Substitutions in an antibody Fv against an acyl-CoA thioesterase

Target, an acyl-CoA thioesterase from the Terrabacteria group: MAEPARFYHTLRVRYSEIDGQGIVFNSHYMTYCDVAITEYFRNLGILVVGDDAFEFALVRATLEFKRPARLDELLDVHVAVPRLGNKSFTARFEIYPHEDKRPGSPYLEAEIIYVSYCVEEGRAIPVPDRVRERIERYERTGI

Starting Fv, with each chain numbered sequentially: VH: QVQLQESGPGLVKPSETLSLTCSISGVSVLSYEWSWIRQSPGKGLEWIGYIFGESVTDYNPSLKSRLTISVDTSKNQFSLKITSVTAADTAVYYCASNSGRLGSAFDYWGQGTPVTVSS VL: EIVLTQSPATLSVSPGGRASLSCRASQSVGNRLSWYQQKPGQAPRLVIYGASKRATDISPRFSGSRSGTDFNLTISRMQSGDFAVYFCQQSSSNLLTFGQGTKLEIK

Predicted complex (target, then binder):
């Protein structure tokens, strides 16, 4: 079993995210992944908003719902980028309870495929060199 | 053990549609960036176009109006169609991948399939 | 469109010798330049990526270098399997382009 990715972001499940059965409604797990990938890039000094932001778009997401998370739990959303192509990259997400990260414990596993994107041109573009270099270094070394 | 194999007719009549398929094994067709590349006899290599996922495409502008690249996930394949072919489309056609392990380079290639456009 | 101009068109080298192949880009491509080896009847094989990094299982006899928009592939101690056509390729722009090739043949 692979160890969880070294990067994670911690968030708490909010009341508004709960369905009528007291568990997180499935769609909110996508938001958790989005928050986490944003914090992943922030940790690398890569802006996701503003004039110099790295623009990328979601192309495909595959989510495996392992077991439900509940109100007021602390969740660690682990993120890695195991693949970095010319114009695309793949992020892998695992969501664990903050206090229990055994291999069988995750709430969610996800694989999300993104494309480097130019909003003005409406098309995919090569991943910028600054972004590629920082992701590659971090995935190799942790710094 | 990622492997790519081109298939399709070796002879296409002028003005008809060239249609090729690349069969993928060892990885999902949704996982890598995939390109079609052709090589005319005695000429260099020409990039035709790219697909990622099922819908993110980019095409060589010189061919764009005649191209379609698409994915068939059930067969783990991606395909090329070029409409209104002429003798200038005679070439060996390769499918190739960028897996992301070796930067922006094409690291896996099919064997190539020759296509002749002739009446 | 970024044009890659390779020189010479043909290079003759004795076995055991050293080859130096040139690729010049018409505008900056950074380090997004790759080199491929192609033998007759075969698909291209990646040799160098990122201007200077060797692909998987490529002998250290192969090295790539960059000076501005000028790129070189150097092959030392030439072996029989190294005689082939070599292409450079850029991936800096959305339109990917290849050089026209350099044929490396036995002197």
């Amino acid at each position: 079993m692979a160890e969880p990715a070294r990067f994670y972001h911690t968030l708490r499940v909010r009341y508004s995210e709960i369905d009528g059965q007291g568990i997180v409604f499935n769609s909110h797990y996508m938001t958790y992944c989005d928050v986490a990938i944003t914090e992943y890039f922030r940790n690398l000094g890569i802006l996701v908003v503003g004039d110099d932001a790295f623009e990328f778009a979601l192309v495909r997401a595959t989510l495996e719902f392992k077991r439900p998370a509940r109100l007021d739990e602390l969740l660690d959303v682990h993120v890695a980028v195991p693949r970095l192509g010319n114009k695309s990259f793949t992020a892998r997400f695992e969501i664990y309870p903050h206090e229990d990260k055994r291999p069988g414990s995750p709430y969610l596993e996800a694989e999300i495929i993104y494309v480097s994107y130019c909003v003005e041109e409406g098309r995919a573009i090569p991943v910028p060199d600054r972004v590629r270099e920082r992701i590659e270094r971090y995935e190799r070394t942790g710094i | 053990q990622v492997q790519l194999q081109e298939s399709g007719p070796g002879l296409v009549k002028p003005s008809e549609t060239l249609s090729l398929t690349c069969s993928i094994s060892g990885v999902s067709v949704l996982s890598y960036e995939w390109s079609w590349i052709r090589q005319s006899p005695g000429k260099g290599l020409e990039w035709i176009g790219y697909i990622f996922g099922e819908s993110v495409t980019d095409y060589n502008p010189s061919l764009k109006s005649r191209l379609t690249i698409s994915v068939d996930t059930s067969k783990n394949q991606f395909s090329l169609k070029i409409t209104s072919v002429t003798a200038a489309d005679t070439a060996v056609y390769y499918c190739a991948s960028n897996s992301g392990r070796l930067g922006s380079a094409f690291d896996y290639w099919g064997q190539g399939t020759p296509v002749t456009v002739s009446s | 469109e970024i044009v890659l101009t390779q020189s010479p068109a043909t290079l003759s080298v004795s076995p055991g010798g050293r080859a130096s192949l040139s690729c010049r880009a018409s505008q900056s491509v950074g380090n997004r330049l790759s080199w491929y080896q192609q033998k007759p009847g075969q698909a291209p094989r990646l040799v160098i990526y990122g201007a200077s990094k060797r692909a998987t299982d490529i002998s250290p006899r192969f090295s790539g270098s960059r000076s501005g928009t000028d790129f070189n592939l150097t092959i030392s101690r030439m072996q029989s399997g190294d005689f082939a056509v070599y292409f450079c390729q850029q991936s800096s722009s959305n339109l990917l382009t290849f050089g026209q090739g350099t044929k490396l043949e036995i002197k």

All structures and binding outcomes here were computed, and none was measured.

1. The first step combined heavy-chain D58Q + light-chain S91R. D58, in CDR-H2, formed salt bridges with target K87 and R123, while S91, in CDR-L3, only grazed target N86 and P126. The pair appeared in the model to impair binding severely, and the starting design remained the current lead. No reliable pose emerged. Removing an acid and adding a base near two positive target residues was probably unfavorable, though the two effects could not be separated.

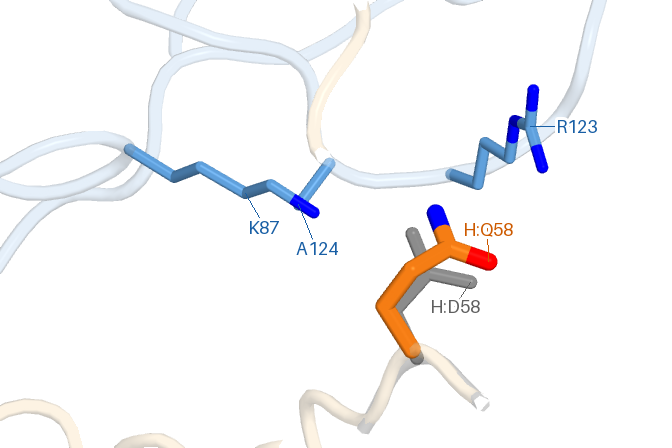
Heavy-chain D58Q laid onto the earlier pose near target K87, R123 and A124, with the old side chain gray, the new one orange and target residues blue. Only one of the repeated predictions is pictured each time, with dashes for its possible hydrogen bonds; only those that persist from model to model count as bonds in the text.

2. Next came heavy-chain N98T, at a CDR-H3 position that rested against target G85. With it installed, the Fv was predicted to be an inferior binder, and the lead stayed. Threonine still lay against G85, so the contacts did not explain the loss.

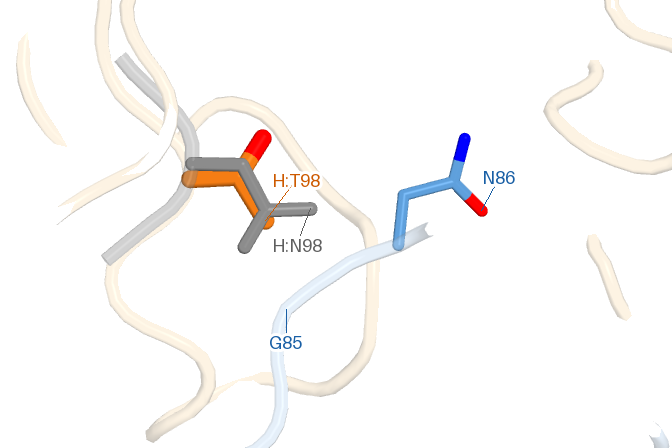
Heavy-chain N98T beside target G85 and N86.

3. This step made heavy-chain L30I + F52T + light-chain S93G. L30, in CDR-H1, leaned on target R60; F52, in CDR-H2, covered target V59, R83, S88 and I113; and S93 brushed target P126. Engineered into the current lead, the set greatly loosened predicted binding and was dropped. The complex could not be modeled with confidence. A small, polar threonine would cover the greasy V59 and I113 patch poorly, making F52T a plausible but unproven culprit.

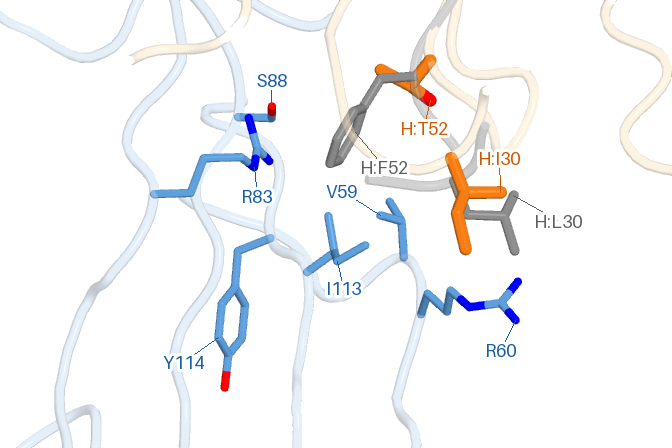
Heavy-chain F52T and L30I with target V59, R60, R83, S88 and I113.

4. Heavy-chain S99D changed a CDR-H3 serine that only just reached target R83. The expected effect on affinity was detrimental, so it was not kept. The aspartate did pack and form a salt bridge with R83, and it hydrogen-bonded to the backbone of target G85. Heavy-chain G103 also gained a backbone hydrogen bond with target N86, but heavy-chain S104 lost both its hydrogen bond and its packing there. The new bonds may not have repaid the cost of burying a charge and rearranging the loop.

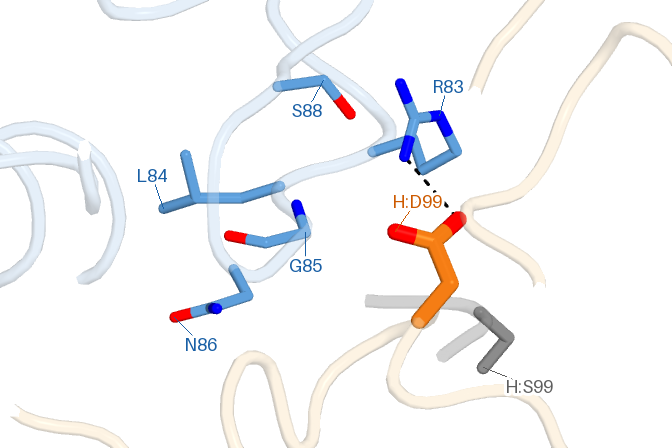
Heavy-chain S99D near target R83, G85 and N86.

5. Heavy-chain E33R + S104Y + light-chain N94D altered three contact residues. E33, in CDR-H1, lay along target G85 to S88, hydrogen-bonding to the backbone of N86, K87 and S88 and to the S88 side chain. S104 bonded to target N86, and N94, in CDR-L3, touched target R123 and I125 and bonded to the A124 backbone. Together the substitutions strongly destabilized the modeled complex and were discarded. No dependable pose was left to inspect. A carboxylate is well suited to accepting hydrogen bonds from backbone amides, a job arginine cannot do, although the other two changes may also have hurt.

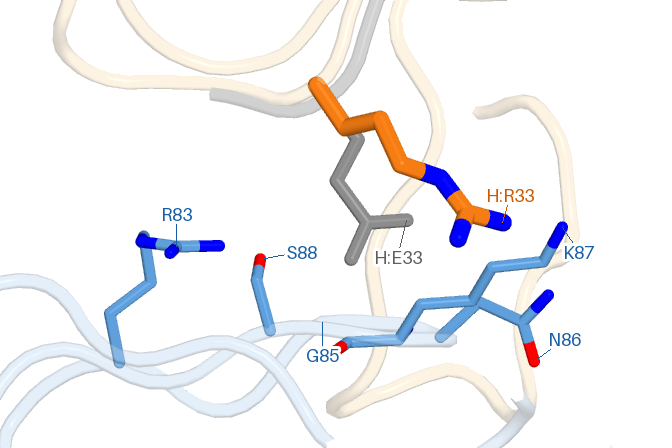
Heavy-chain E33R laid onto the earlier pose beside target G85, N86, K87 and S88.

6. The next set was heavy-chain L30F + light-chain S92I + N94R. L30 sat against target R60, S92 skimmed target P126, and N94 held the target's R123 to I125 stretch. In the model this appeared to impair binding, and the lead was unchanged. F30 still met R60, and I92 only grazed P126 and D129. R94 gave up the A124 hydrogen bond and the I125 contact and put its charge beside target R123, which lost its salt bridge to heavy-chain D58. Repulsion between the arginines was the likeliest cause.

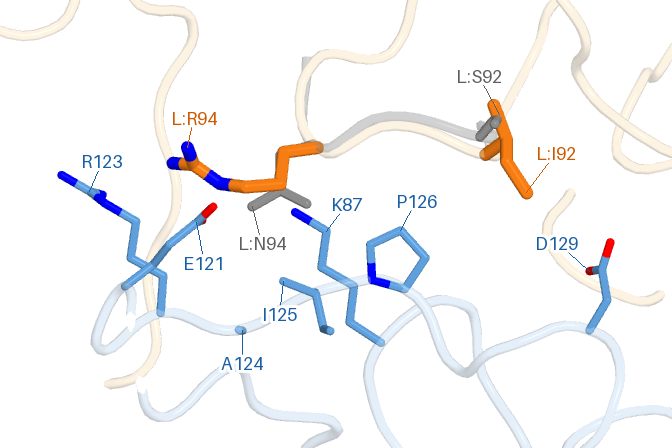
Light-chain N94R and S92I near target R123, A124, I125, P126 and D129.

7. Heavy-chain D58W + light-chain S92W replaced the acid bridging target K87 and R123 and the serine at the edge of target P126. With both tryptophans installed, the Fv was predicted to be a far inferior binder and was set aside. Its placement on the target was uncertain. As in step 1, the two basic residues would have lost their acidic partner, and the large rings may have added crowding.

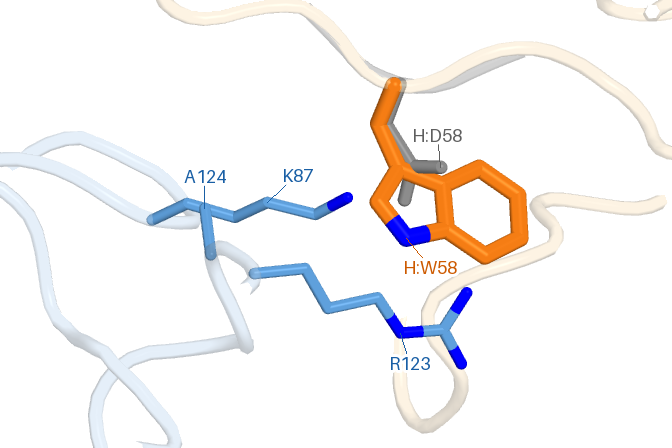
Heavy-chain D58W laid onto the earlier pose near target K87, R123 and A124.

8. Heavy-chain F52L + N98T + S104P changed the ring over target V59, R83, S88 and I113, the asparagine against G85, and the serine bonded to N86. Engineered into the current lead, the trio tightened predicted binding, and all three were carried forward. L52 let go of R83 but kept the other contacts and reached target V115. T98 touched both G85 and N86, while P104 gave up the hydrogen bond and packed against N86 and R132. Leucine may have fitted the aliphatic patch better, and proline may have steadied CDR-H3. Since N98T alone had been unfavorable, either its partners outweighed it or its effect depended on them.

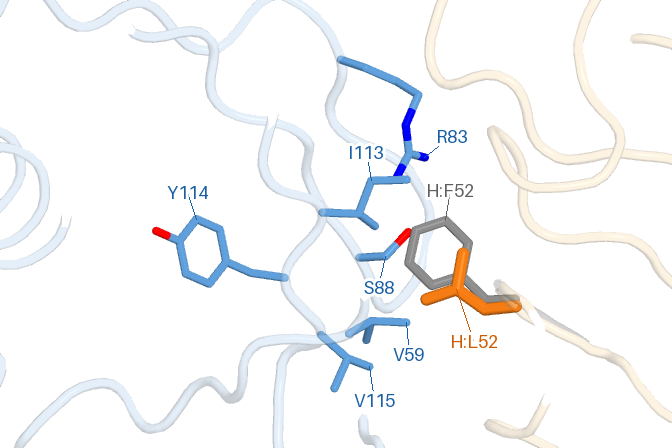
Heavy-chain F52L among target V59, R83, S88, I113 and V115.

9. Light-chain N31S changed a CDR-L1 residue that had no stable contact with the target. Essentially no effect on affinity was expected, and the lead from step 8 stood. Serine made no lasting contact either, consistent with a position outside the interface.

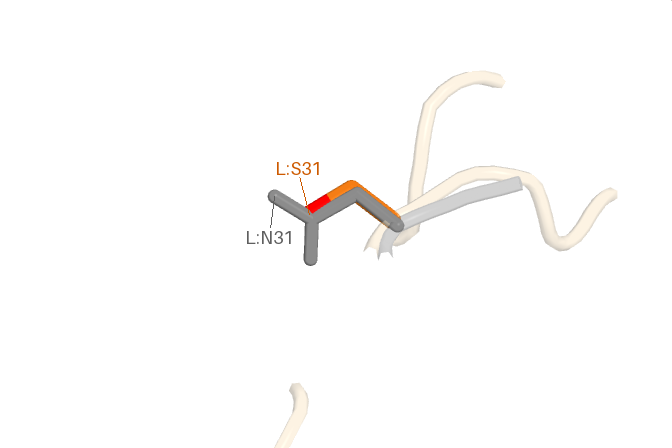
Light-chain N31S, with no target residue near enough to draw.

10. This step made heavy-chain Y32E + L52K + D58V. Y32, in CDR-H1, lay against target R83, L52 covered target V59, S88, I113 and V115, and D58 paired with target K87 and R123. The combination badly destabilized the predicted complex and was rejected. It yielded no trustworthy pose. Placing a charge on the hydrophobic patch while removing two salt bridges probably outweighed anything E32 could have gained near R83.

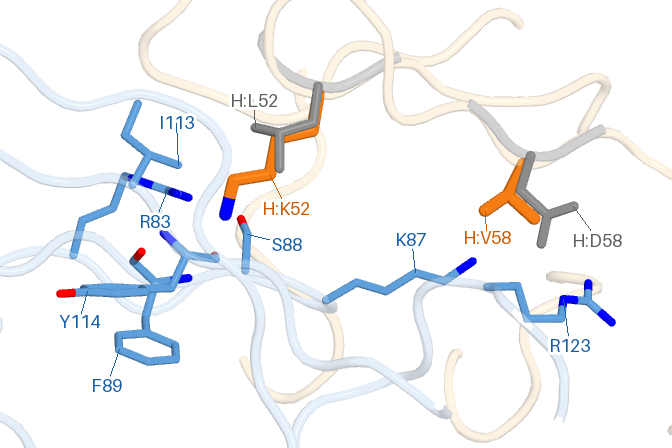
Heavy-chain L52K and D58V laid onto the earlier pose near target K87, S88, I113 and R123.

11. Heavy-chain T98N + G100V + light-chain S91A followed. T98 packed against target G85 and N86, G100 lightly touched L84 and G85, and S91 grazed N86 and P126. The modeled set appeared to impair binding greatly, so the lead stayed. N98 only brushed its neighbors, V100 had no lasting contact, and A91 behaved much like serine. Heavy-chain L102 now reached target E136 and G103 made a backbone hydrogen bond with target L84, while L52 lost S88. This suggested a reshaped CDR-H3, perhaps because valine could not adopt glycine's backbone angles.

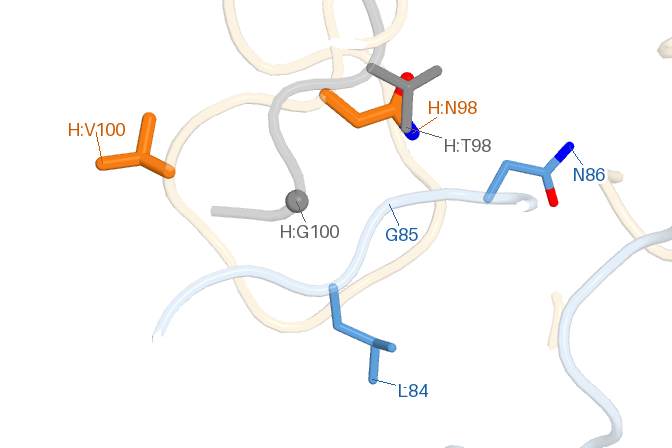
Heavy-chain T98N and G100V beside target L84, G85 and N86.

12. Heavy-chain L102G removed a CDR-H3 side chain that had no persistent target contact in the current lead. With it installed, the Fv was predicted to be a superior binder and became the lead. Glycine made no steady contact either, and heavy-chain L52 lost its touch on target V115, so the contacts offered no explanation. The loop may simply have settled more easily with glycine there.

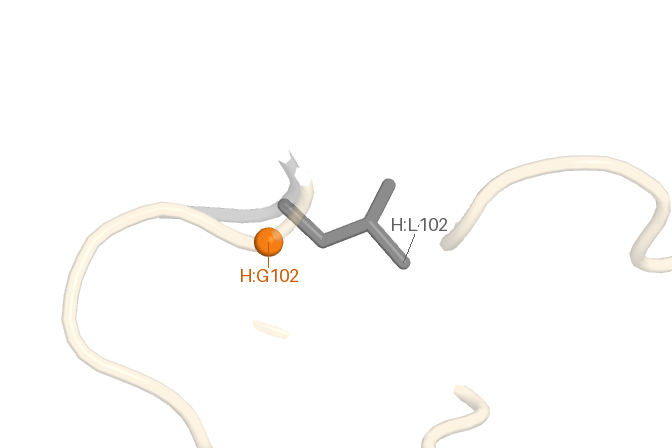
Heavy-chain L102G, with no target residue near enough to draw.

13. The next substitutions were heavy-chain E33T + light-chain N94Y + L96Y. E33 held its hydrogen-bond network along target N86 to S88, N94 touched target R123 and bonded to the A124 backbone, and L96, in CDR-L3, just reached target N86. Engineered into the current lead, they loosened predicted binding drastically and were not kept. No convincing pose resulted. Threonine was probably too short to replace the glutamate's bonds, but positions 33 and 94 had changed together, as in step 5, so the blame could not be assigned.

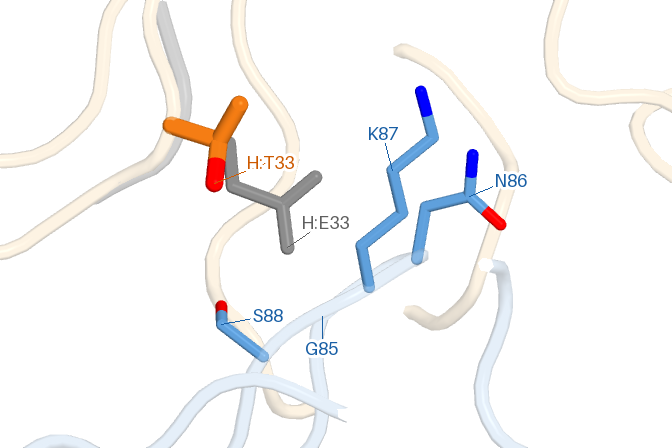
Heavy-chain E33T laid onto the earlier pose beside target G85, N86, K87 and S88.

14. Heavy-chain Y50F + R101E changed a CDR-H2 tyrosine lying against target K87 and a CDR-H3 arginine with no stable target contact. The expected effect on affinity was beneficial, and both were adopted. F50 still packed against K87, and E101 made no steady contact. Heavy-chain L52 regained target V115 and light-chain N94 gained a backbone hydrogen bond to K87, while heavy-chain E33 lost its packing on G85. Shedding the hydroxyl may have eased the fit around K87, or the charge reversal may have suited this basic surface from a distance; neither was tested alone.

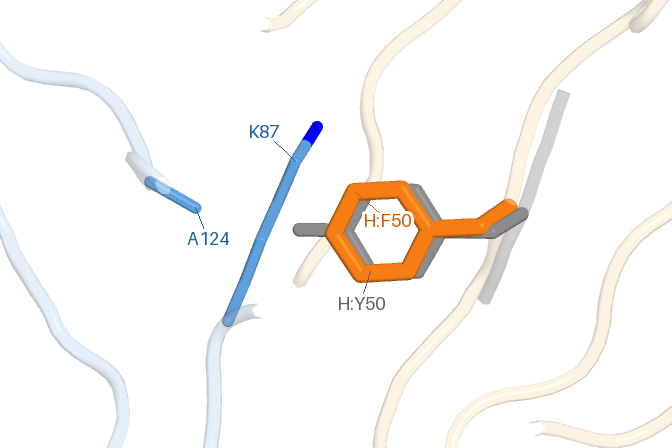
Heavy-chain Y50F near target K87 and A124.

The best design was the lead after step 14, predicted to bind far better than the start and modeled with a confident interface. It carried heavy-chain Y50F + F52L + N98T + R101E + L102G + S104P, with the light chain unchanged.

Final Fv: VH: QVQLQESGPGLVKPSETLSLTCSISGVSVLSYEWSWIRQSPGKGLEWIGFILGESVTDYNPSLKSRLTISVDTSKNQFSLKITSVTAADTAVYYCASTSGEGGPAFDYWGQGTPVTVSS VL: EIVLTQSPATLSVSPGGRASLSCRASQSVGNRLSWYQQKPGQAPRLVIYGASKRATDISPRFSGSRSGTDFNLTISRMQSGDFAVYFCQQSSSNLLTFGQGTKLEIK

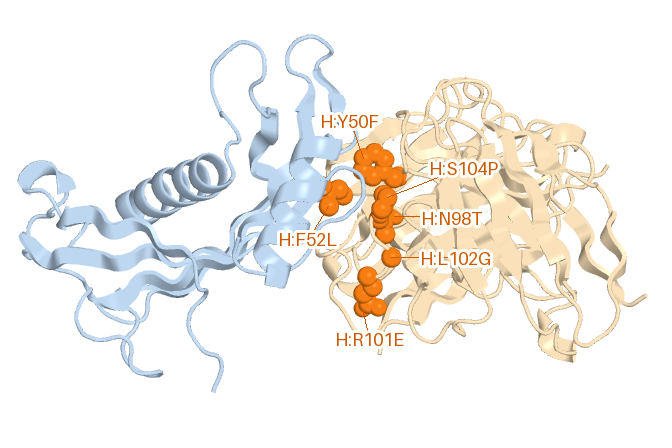
The whole final complex, with the target pale blue, the binder pale orange and side chains that differ from the start as orange spheres.

For this target, the predictions favored two acidic anchors: heavy-chain E33 against the N86 to S88 backbone, and heavy-chain D58 between K87 and R123. Every variant that replaced either lost its pose, though always with other substitutions present. They also favored a hydrophobic residue such as leucine at heavy-chain 52 over target V59, I113 and V115, an aromatic ring at heavy-chain 50 against K87, and a small, neutral hydrogen-bonding residue at light-chain 94 for the A124 backbone. In CDR-H3, the preferred combination was T98 and P104 around target N86, with glycine at 100 and 102 and glutamate at 101.

The final model also had heavy-chain L30 against target R60, S31 and Y32 at R83, and V56 on V59. Light-chain R32 bonded to target N86, V127 and D129 despite lying near R132, and light-chain K53 paired with target E136. The predictions argued against new positive charge near K87 and R123, polar or charged residues on the hydrophobic patch, and added bulk in CDR-L3. They also warned against counting on an extra salt bridge, as at heavy-chain 99, when it displaces existing contacts.